Mutating an antibody Fv against an AraC/XylS-type helix-turn-helix protein

The target was an HTH araC/xylS-type domain-containing protein from Bacilli, possibly a single domain of it: MSVSAYVTAFRIERACELLKRSELSVKAVSYSVGYHDQLYFSKVFKKATTFTPSEHKALVAKGVPLTGELTK

The starting Fv, numbered sequentially along each chain, was: VH: QVQLKQSGPGLVAPSQSLSITCTVSGFSLTDYAVSWVRQPPGKGLEWLGVINQLGSTNYNSALKSRLTISKDNSKSQVFLKMNSLQSEDTARYYCASGYGLRLLMDYWGQGTSVTVSA VL: DVLMTQSPLSLPVSLGDQASISCRSSQSIVVSYGVNSFEWYLQKPGQSPKLLIYKVSNRFSGVPNRFSGSGSGTDFTLKISRVEAEDLGVYYCFQNFLGTLTFGGGTKLEIK

Co-folded model of the target and the binder:
Amino acid sequence: MSVSAYVTAFRIERACELLKRSELSVKAVSYSVGYHDQLYFSKVFKKATTFTPSEHKALVAKGVPLTGELTK
Amino acid sequence: QVQLKQSGPGLVAPSQSLSITCTVSGFSLTDYAVSWVRQPPGKGLEWLGVINQLGSTNYNSALKSRLTISKDNSKSQVFLKMNSLQSEDTARYYCASGYGLRLLMDYWGQGTSVTVSA
Amino acid sequence: DVLMTQSPLSLPVSLGDQASISCRSSQSIVVSYGVNSFEWYLQKPGQSPKLLIYKVSNRFSGVPNRFSGSGSGTDFTLKISRVEAEDLGVYYCFQNFLGTLTFGGGTKLEIK
């Protein structure tokens, strides 16, 4: 694994945790994890997670877990 | 109960388009993502793409130019369209549901067998 | 792209044996519970695939505890402590690392 891929994985994981906090904007999360270009952050985030940061934040606010089993 | 039922053609002419419908029940498409996976005869599984709870899509990069995934939440239907079919696209095509932001494929449709005849 | 190489391709066993199936990625993958995933699926003869293990080692609902998953980096393993007839079929590993979603080639578990 390259150093760049490792850093990216760490940053995106941290971003996912921060997006759970309703008071933090996508812009604030991007900056906090080391991305100064919010558009680039969103592209990397969507590639890594299949969701934009805004979509991810909205689904977390709706109560969708990061990983979970769905059973009736 | 969670169910995914698939429909679509079994035989497709070369260079034509494939359309498969996945009709879901027991959950809402606003809460669950749906992925598409295919399996050529006697071979392994290949992930094709996903449509998430909010309607955004992500595709297998090798196939992206030929794939469209869409849905109709009110009809509980997800659609796979693939253009320019060739013989190597002969496969069983599955839809599968995913819950959570990491898109588990925990419930699968029965699959649609598609043959591209020369 | 990340290639997932499974071994063996075919694993003949007697019922009651322990079985071990390996999946190796072409590059080291960091599996975290927030971003990346690593899963095992079973496809029984004539059936659709079924999820067995997610997040490397978590059994999906209804999966017997004789199934266990482990691994990190490039090397991942599925173990079955006592193979039963219902366990026969093809096992696939699956990974998502930074949006590179791929299945392994499969390992067929069959009676010798």

All structures and outcomes here are computational predictions, and none was measured in an assay.

We began with VL N96V, in CDR-L3, where the asparagine only grazed the target's Ala48. The mutation was expected to make no real difference. Valine found no lasting contact, so this position probably contributed little with either side chain. The starting design remained the parent sequence.

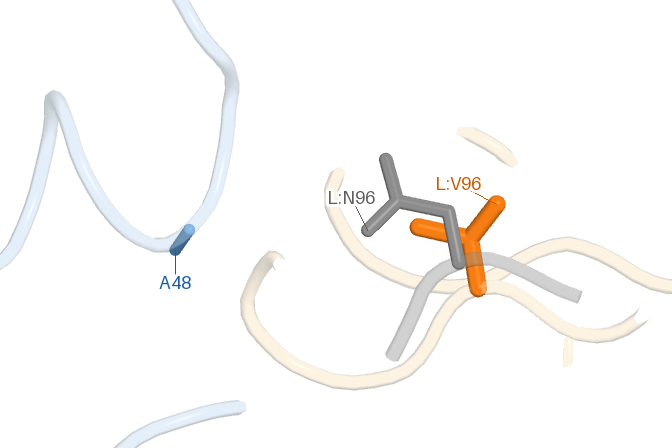
VL N96V near target Ala48, with the old side chain in gray, the new one in orange and the target in blue. The close-ups each come from a single predicted structure, whose polar contacts are dashed; some don't hold up in repeat predictions, and the text doesn't count them.

The second round brought VL Y33F, in CDR-L1. The tyrosine had made only glancing contact with target Glu13 and Leu66. Removing its hydroxyl was expected to help, and this variant became the parent sequence. Phenylalanine settled against target Tyr6, Ala9, Phe10 and Glu13, while the backbones of VL Gly34 and Val35 gained hydrogen bonds to Glu13. A hydroxyl is costly to bury without a partner, so its loss may have freed the ring to lie on this largely nonpolar helical face.

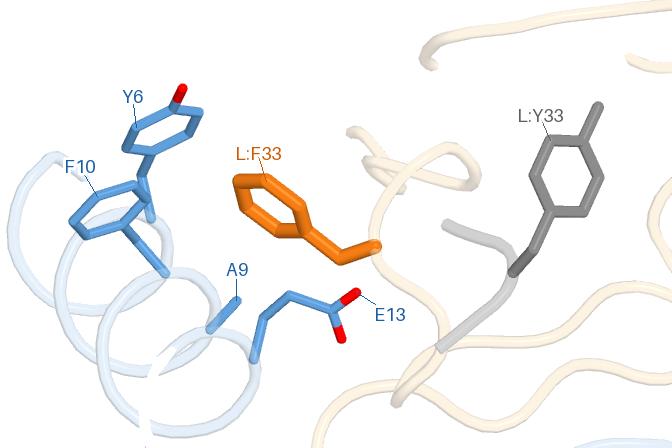
VL Y33F with target Tyr6, Ala9, Phe10 and Glu13, the old binder overlaid on the new pose.

Next came VH S56P, in CDR-H2, where the serine formed a hydrogen bond with target Glu55. This was expected to hurt, and it was dropped. Proline still rested against Glu55 but had no donor to offer the carboxylate. The missing bond was the likely cost, perhaps along with the constraint proline puts on a loop.

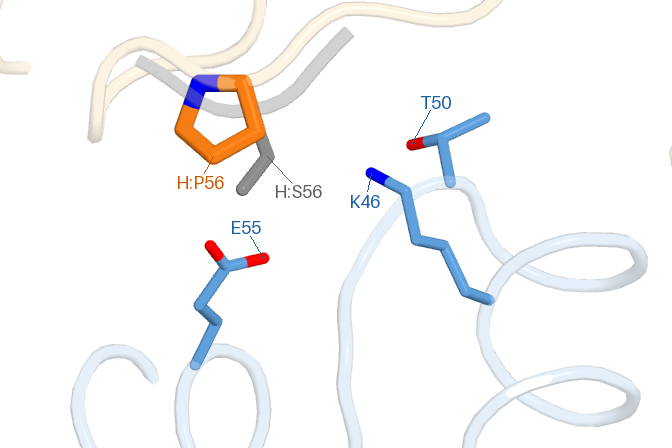
VH S56P with target Lys46, Thr50 and Glu55.

VL L98G removed a CDR-L3 side chain that lay against target Ala5, Thr8 and Ala9. The prediction was that it would hurt, so the leucine stayed. Glycine merely brushed target Lys47 and Ala48, and farther off VH Leu101 lost its backbone hydrogen bond to target Leu66. Small residues on a helix leave a shallow surface that a leucine can cover, and glycine presumably left it bare.

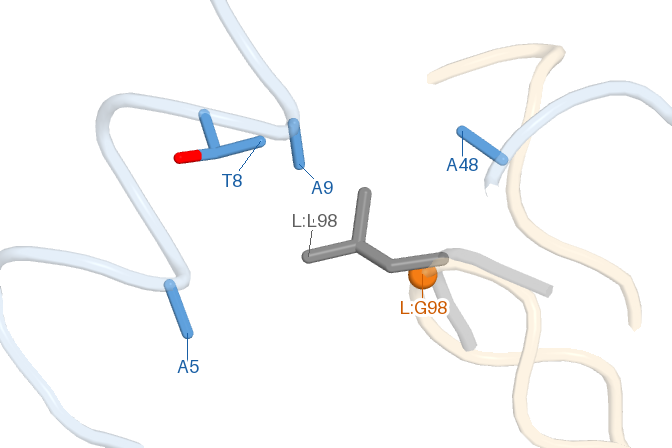
VL L98G with target Ala5, Thr8, Ala9 and Ala48.

In round five we returned to CDR-H2 with VH L54F. The leucine had leaned on target Glu55 and Leu59. The mutation was expected to help, and it joined VL Phe33 in the parent sequence. The ring kept those partners and also reached target Phe51 and Ala58, while VL Gly99 gained a backbone hydrogen bond to target Ala48. A larger side chain apparently covered this patch more fully.

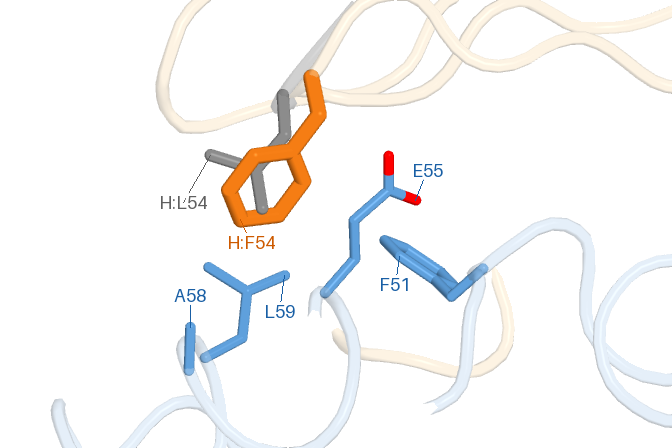
VH L54F with target Phe51, Glu55, Ala58 and Leu59.

Round six combined VH G100F and VH L101Y, in CDR-H3, with VL F33I. Gly100 had skimmed target Phe51, Val64, Pro65 and Leu66. Leu101 had nestled among target Phe51, His56, Leu59 and Leu66, forming backbone hydrogen bonds with Pro65 and Leu66, and Phe33 had covered the helix around target Phe10. Together the mutations were expected to hurt, and none was kept.

VH Phe100 met target Val64 and Leu66, but VH Tyr101 retained only His56 and Leu66, without the backbone bonds. VL Ile33 left the helix for target Leu66, and VL Gly34 lost its bond to target Glu13. Either loop could have been responsible, and this round could not separate them.

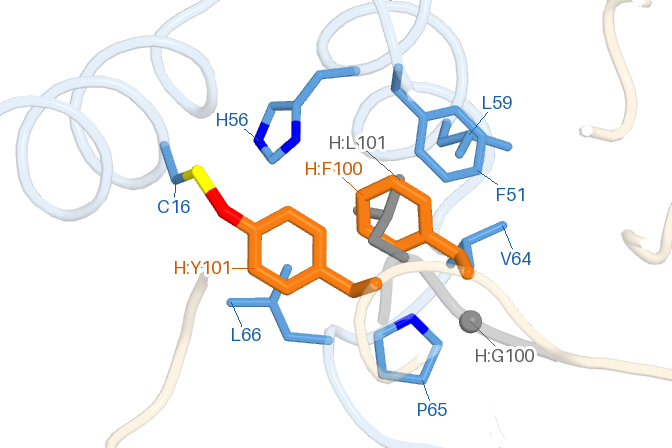
VH L101Y and G100F with target Cys16, Phe51, His56, Leu59, Val64, Pro65 and Leu66.

VH N52L then replaced a CDR-H2 asparagine that touched target Phe51 and formed hydrogen bonds with Glu55 and the backbone of Thr50. It was expected to hurt, leaving the parent sequence as it was. Leucine lay against Thr50 and Phe51, and a few contacts appeared elsewhere, but the asparagine's hydrogen bonds were gone. Although similar in size, a hydrocarbon probably could not stand in for an amide among these polar partners.

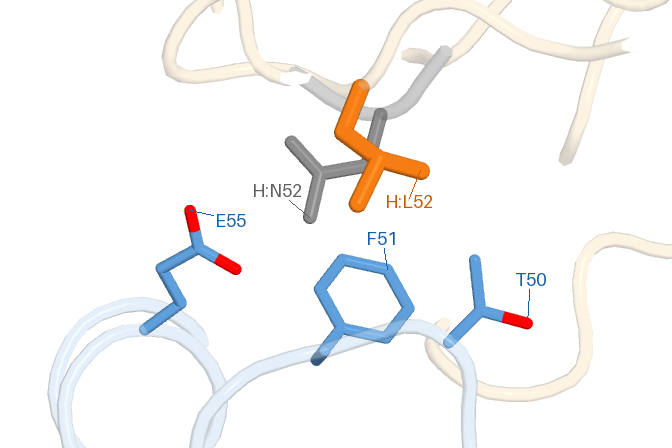
VH N52L with target Thr50, Phe51 and Glu55.

Round eight made VH Y99F, VL V35A and VL F97R together. In CDR-H3, Tyr99 had rested on target Pro65, Glu69 and Leu70. Val35 had touched target Ile12 and bonded to Glu13 through its backbone, while Phe97, in CDR-L3, had lain against target Met1 and Ala5. This set was expected to hurt and was discarded. Phe99 held on to Leu70 alone, Ala35 hardly reached Glu13 and Ala48, and Arg97 only grazed Met1 and Ala5. Contact thinned at every mutated site, which plausibly explained the loss without singling out one mutation.

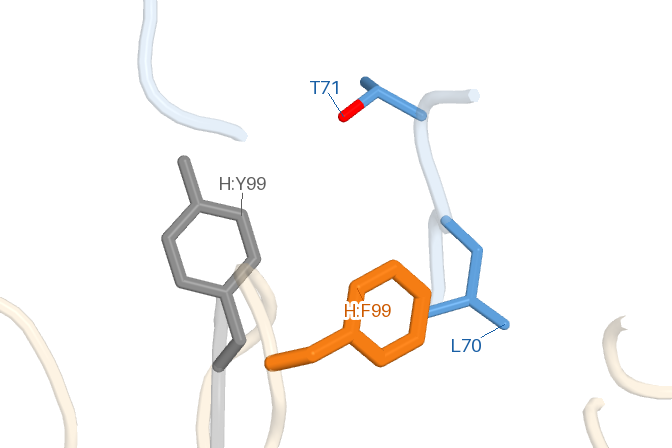
VH Y99F with target Leu70 and Thr71, the old binder overlaid on the new pose.

The following round grouped VH Y32R, VH F54W and VL F60V. Tyr32, in CDR-H1, had touched target Leu70, and Phe60, in CDR-L2, had touched target Glu69. Phe54 had covered target Phe51, Glu55, Ala58 and Leu59. The combination was expected neither to help nor to hurt, and it was not adopted. Tryptophan occupied the same patch as phenylalanine, whereas Arg32 and Val60 had no stable partners. The lost contacts with the target's tail may have mattered little, or may have been offset by new ones from VH Leu101 and VL Tyr54.

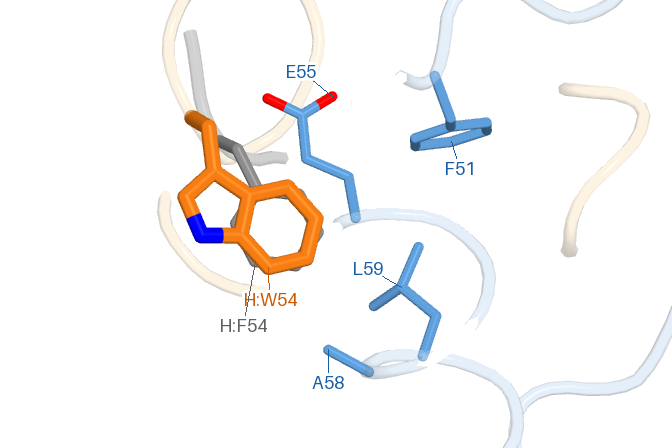
VH F54W with target Phe51, Glu55, Ala58 and Leu59.

With VL N36S we came to a CDR-L1 asparagine that just reached target Ala9. No appreciable effect was expected, and the parent sequence stood. Serine made no persistent contact, while VL Phe97 picked up Ala9. This position seemed too peripheral for an exchange of small polar residues to matter.

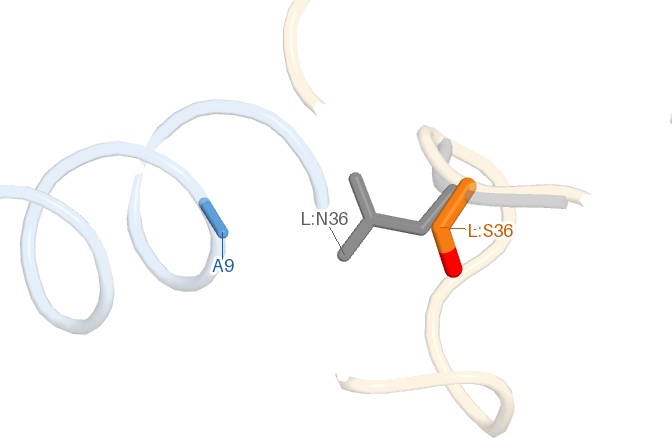
VL N36S with target Ala9.

Round eleven tested VH L101Y alone, replacing the leucine that sat among target Phe51, His56, Leu59 and Leu66 and paired with the backbone of Pro65 and Leu66. Binding was expected to stay about the same, and leucine was retained. Yet tyrosine only brushed Phe51, Val64 and Pro65, and the backbone bonds disappeared. The contacts did not explain this tolerance. The result did suggest that the loss in round six involved VH G100F or VL F33I, alone or in combination with the tyrosine.

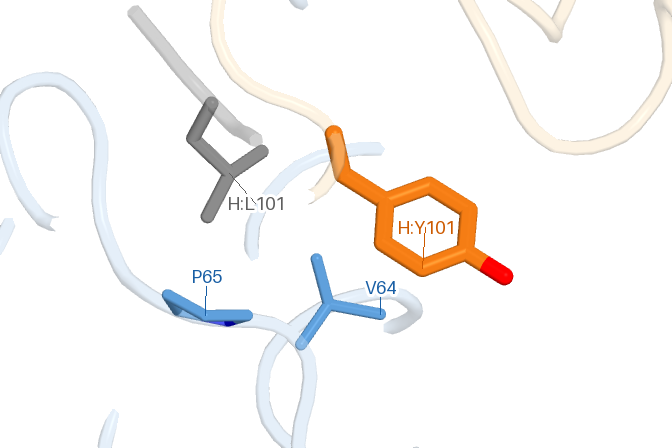
VH L101Y with target Val64 and Pro65, the old binder overlaid on the new pose.

VH F54R revisited the ring that covered target Phe51, Glu55, Ala58 and Leu59. It was expected to be roughly neutral and was not carried forward. Arginine lay along Glu55 and Leu59, while VH Gln53 gained contact with Leu59 and VH Leu101 with target Val64. Its long chain and flat, positive tip may have suited a surface bearing a glutamate, although no salt bridge appeared. Across the variants here, size seemed to matter more than aromatic character.

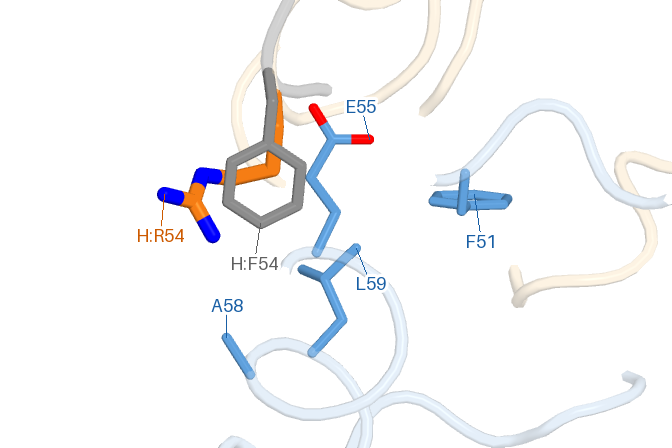
VH F54R with target Phe51, Glu55, Ala58 and Leu59.

VH S56W took us back to the serine that donated a hydrogen bond to target Glu55. This mutation was expected to hurt badly, and the serine stayed. Tryptophan lay against target Lys46 and Thr50 instead, and VH Val50 and Asn58 both lost touch with Thr50. Like proline, it gave up the bond to Glu55, and its bulk probably displaced its neighbours as well.

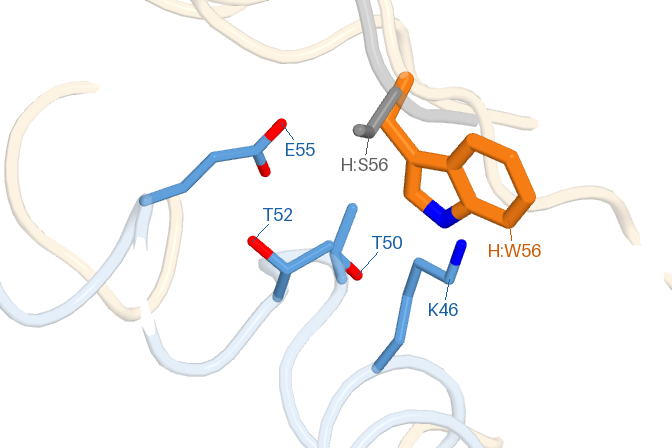
VH S56W with target Lys46, Thr50, Thr52 and Glu55.

Round fourteen joined VH L103P with VL G34L and VL V35I. Leu103, in CDR-H3, had rested against target Thr50 and Phe51. Gly34 and Val35 had both bonded to target Glu13 through their backbones, with Val35 also touching Ile12. The trio was expected to help, and all three entered the parent sequence.

VL Leu34 kept its backbone bond and added side-chain contact with Glu13 and Leu66. VL Ile35 gave up its bond but spanned Ala9 and Ile12, and VH Pro103 retained Phe51. Meanwhile VH Asn58 gained hydrogen bonds to target Lys46, though VL Gly99 lost its bond to Ala48. Fuller nonpolar coverage by CDR-L1 was a plausible reason for the gain, but no mutation was tested separately.

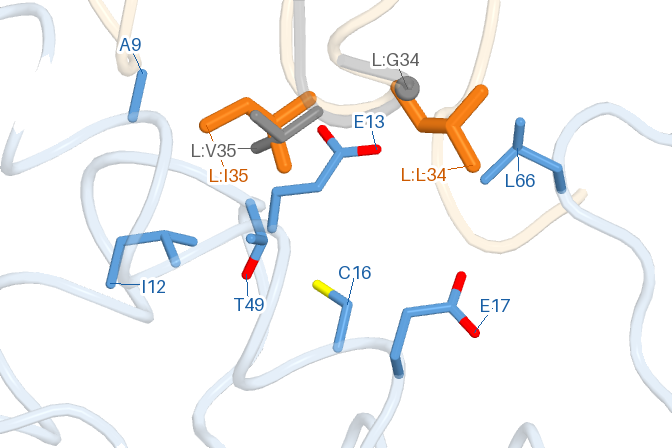
VL V35I and G34L with target Ala9, Ile12, Glu13, Cys16, Glu17, Thr49 and Leu66.

VH N52F put a ring in place of the asparagine that touched target Phe51 and bonded to Glu55 and the Thr50 backbone. It was expected to hurt severely and was rejected. Phenylalanine contacted Thr50 and Phe51 but, like leucine, made no hydrogen bonds. In addition, VH Ser56 lost its bond to Glu55, VH Val50 lost Thr50 and VH Gln53 lost Phe51. The extra bulk seemed to unsettle the surrounding loop.

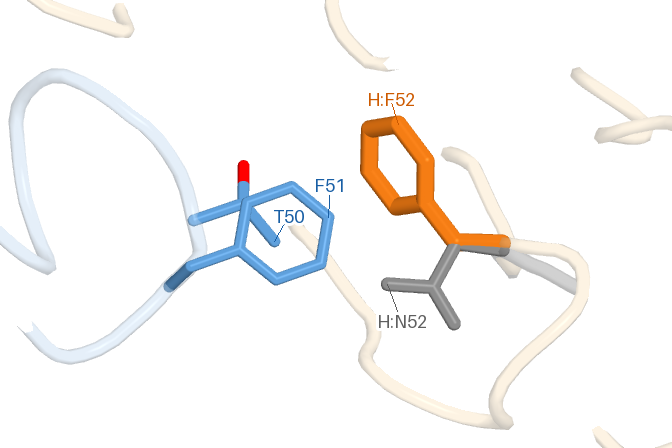
VH N52F with target Thr50 and Phe51, the old binder overlaid on the new pose.

The best design overall thus carried VH L54F and L103P with VL Y33F, G34L and V35I. It had a confidently modelled interface and was predicted to bind far better than the starting Fv. Its sequence was: VH: QVQLKQSGPGLVAPSQSLSITCTVSGFSLTDYAVSWVRQPPGKGLEWLGVINQFGSTNYNSALKSRLTISKDNSKSQVFLKMNSLQSEDTARYYCASGYGLRPLMDYWGQGTSVTVSA VL: DVLMTQSPLSLPVSLGDQASISCRSSQSIVVSFLINSFEWYLQKPGQSPKLLIYKVSNRFSGVPNRFSGSGSGTDFTLKISRVEAEDLGVYYCFQNFLGTLTFGGGTKLEIK

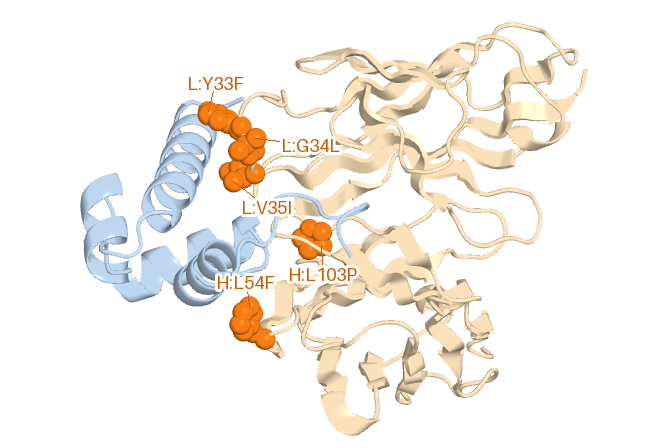
The whole final complex, with the target in pale blue, the binder in pale orange and the side chains that differ from the start as orange spheres.

So what did this target want? On its helix from Ala5 to Glu13, the predictions favored nonpolar cover, with phenylalanine rather than tyrosine at VL 33 and leucine rather than glycine at VL 98. VL Leu34 and Ile35 extended that cover, though their support came only as a group with VH Pro103. Around target Thr50 and Glu55, the predictions favored small hydrogen-bonding side chains, VH Asn52 and Ser56. Next door, over target Glu55 and Leu59, they favored a large residue at VH 54, with arginine doing about as well as phenylalanine.

CDR-H3 held the target's stretch from Pro65 to Gly68 through VH Tyr99, Leu101 and Arg102, although position 101 tolerated tyrosine. The substitutions at VL 36 and 96 made little difference. Above all, the predictions argued against stripping nonpolar cover from the helix and against replacing the hydrogen bonds of VH 52 and 56 with hydrophobic side chains, especially bulky rings.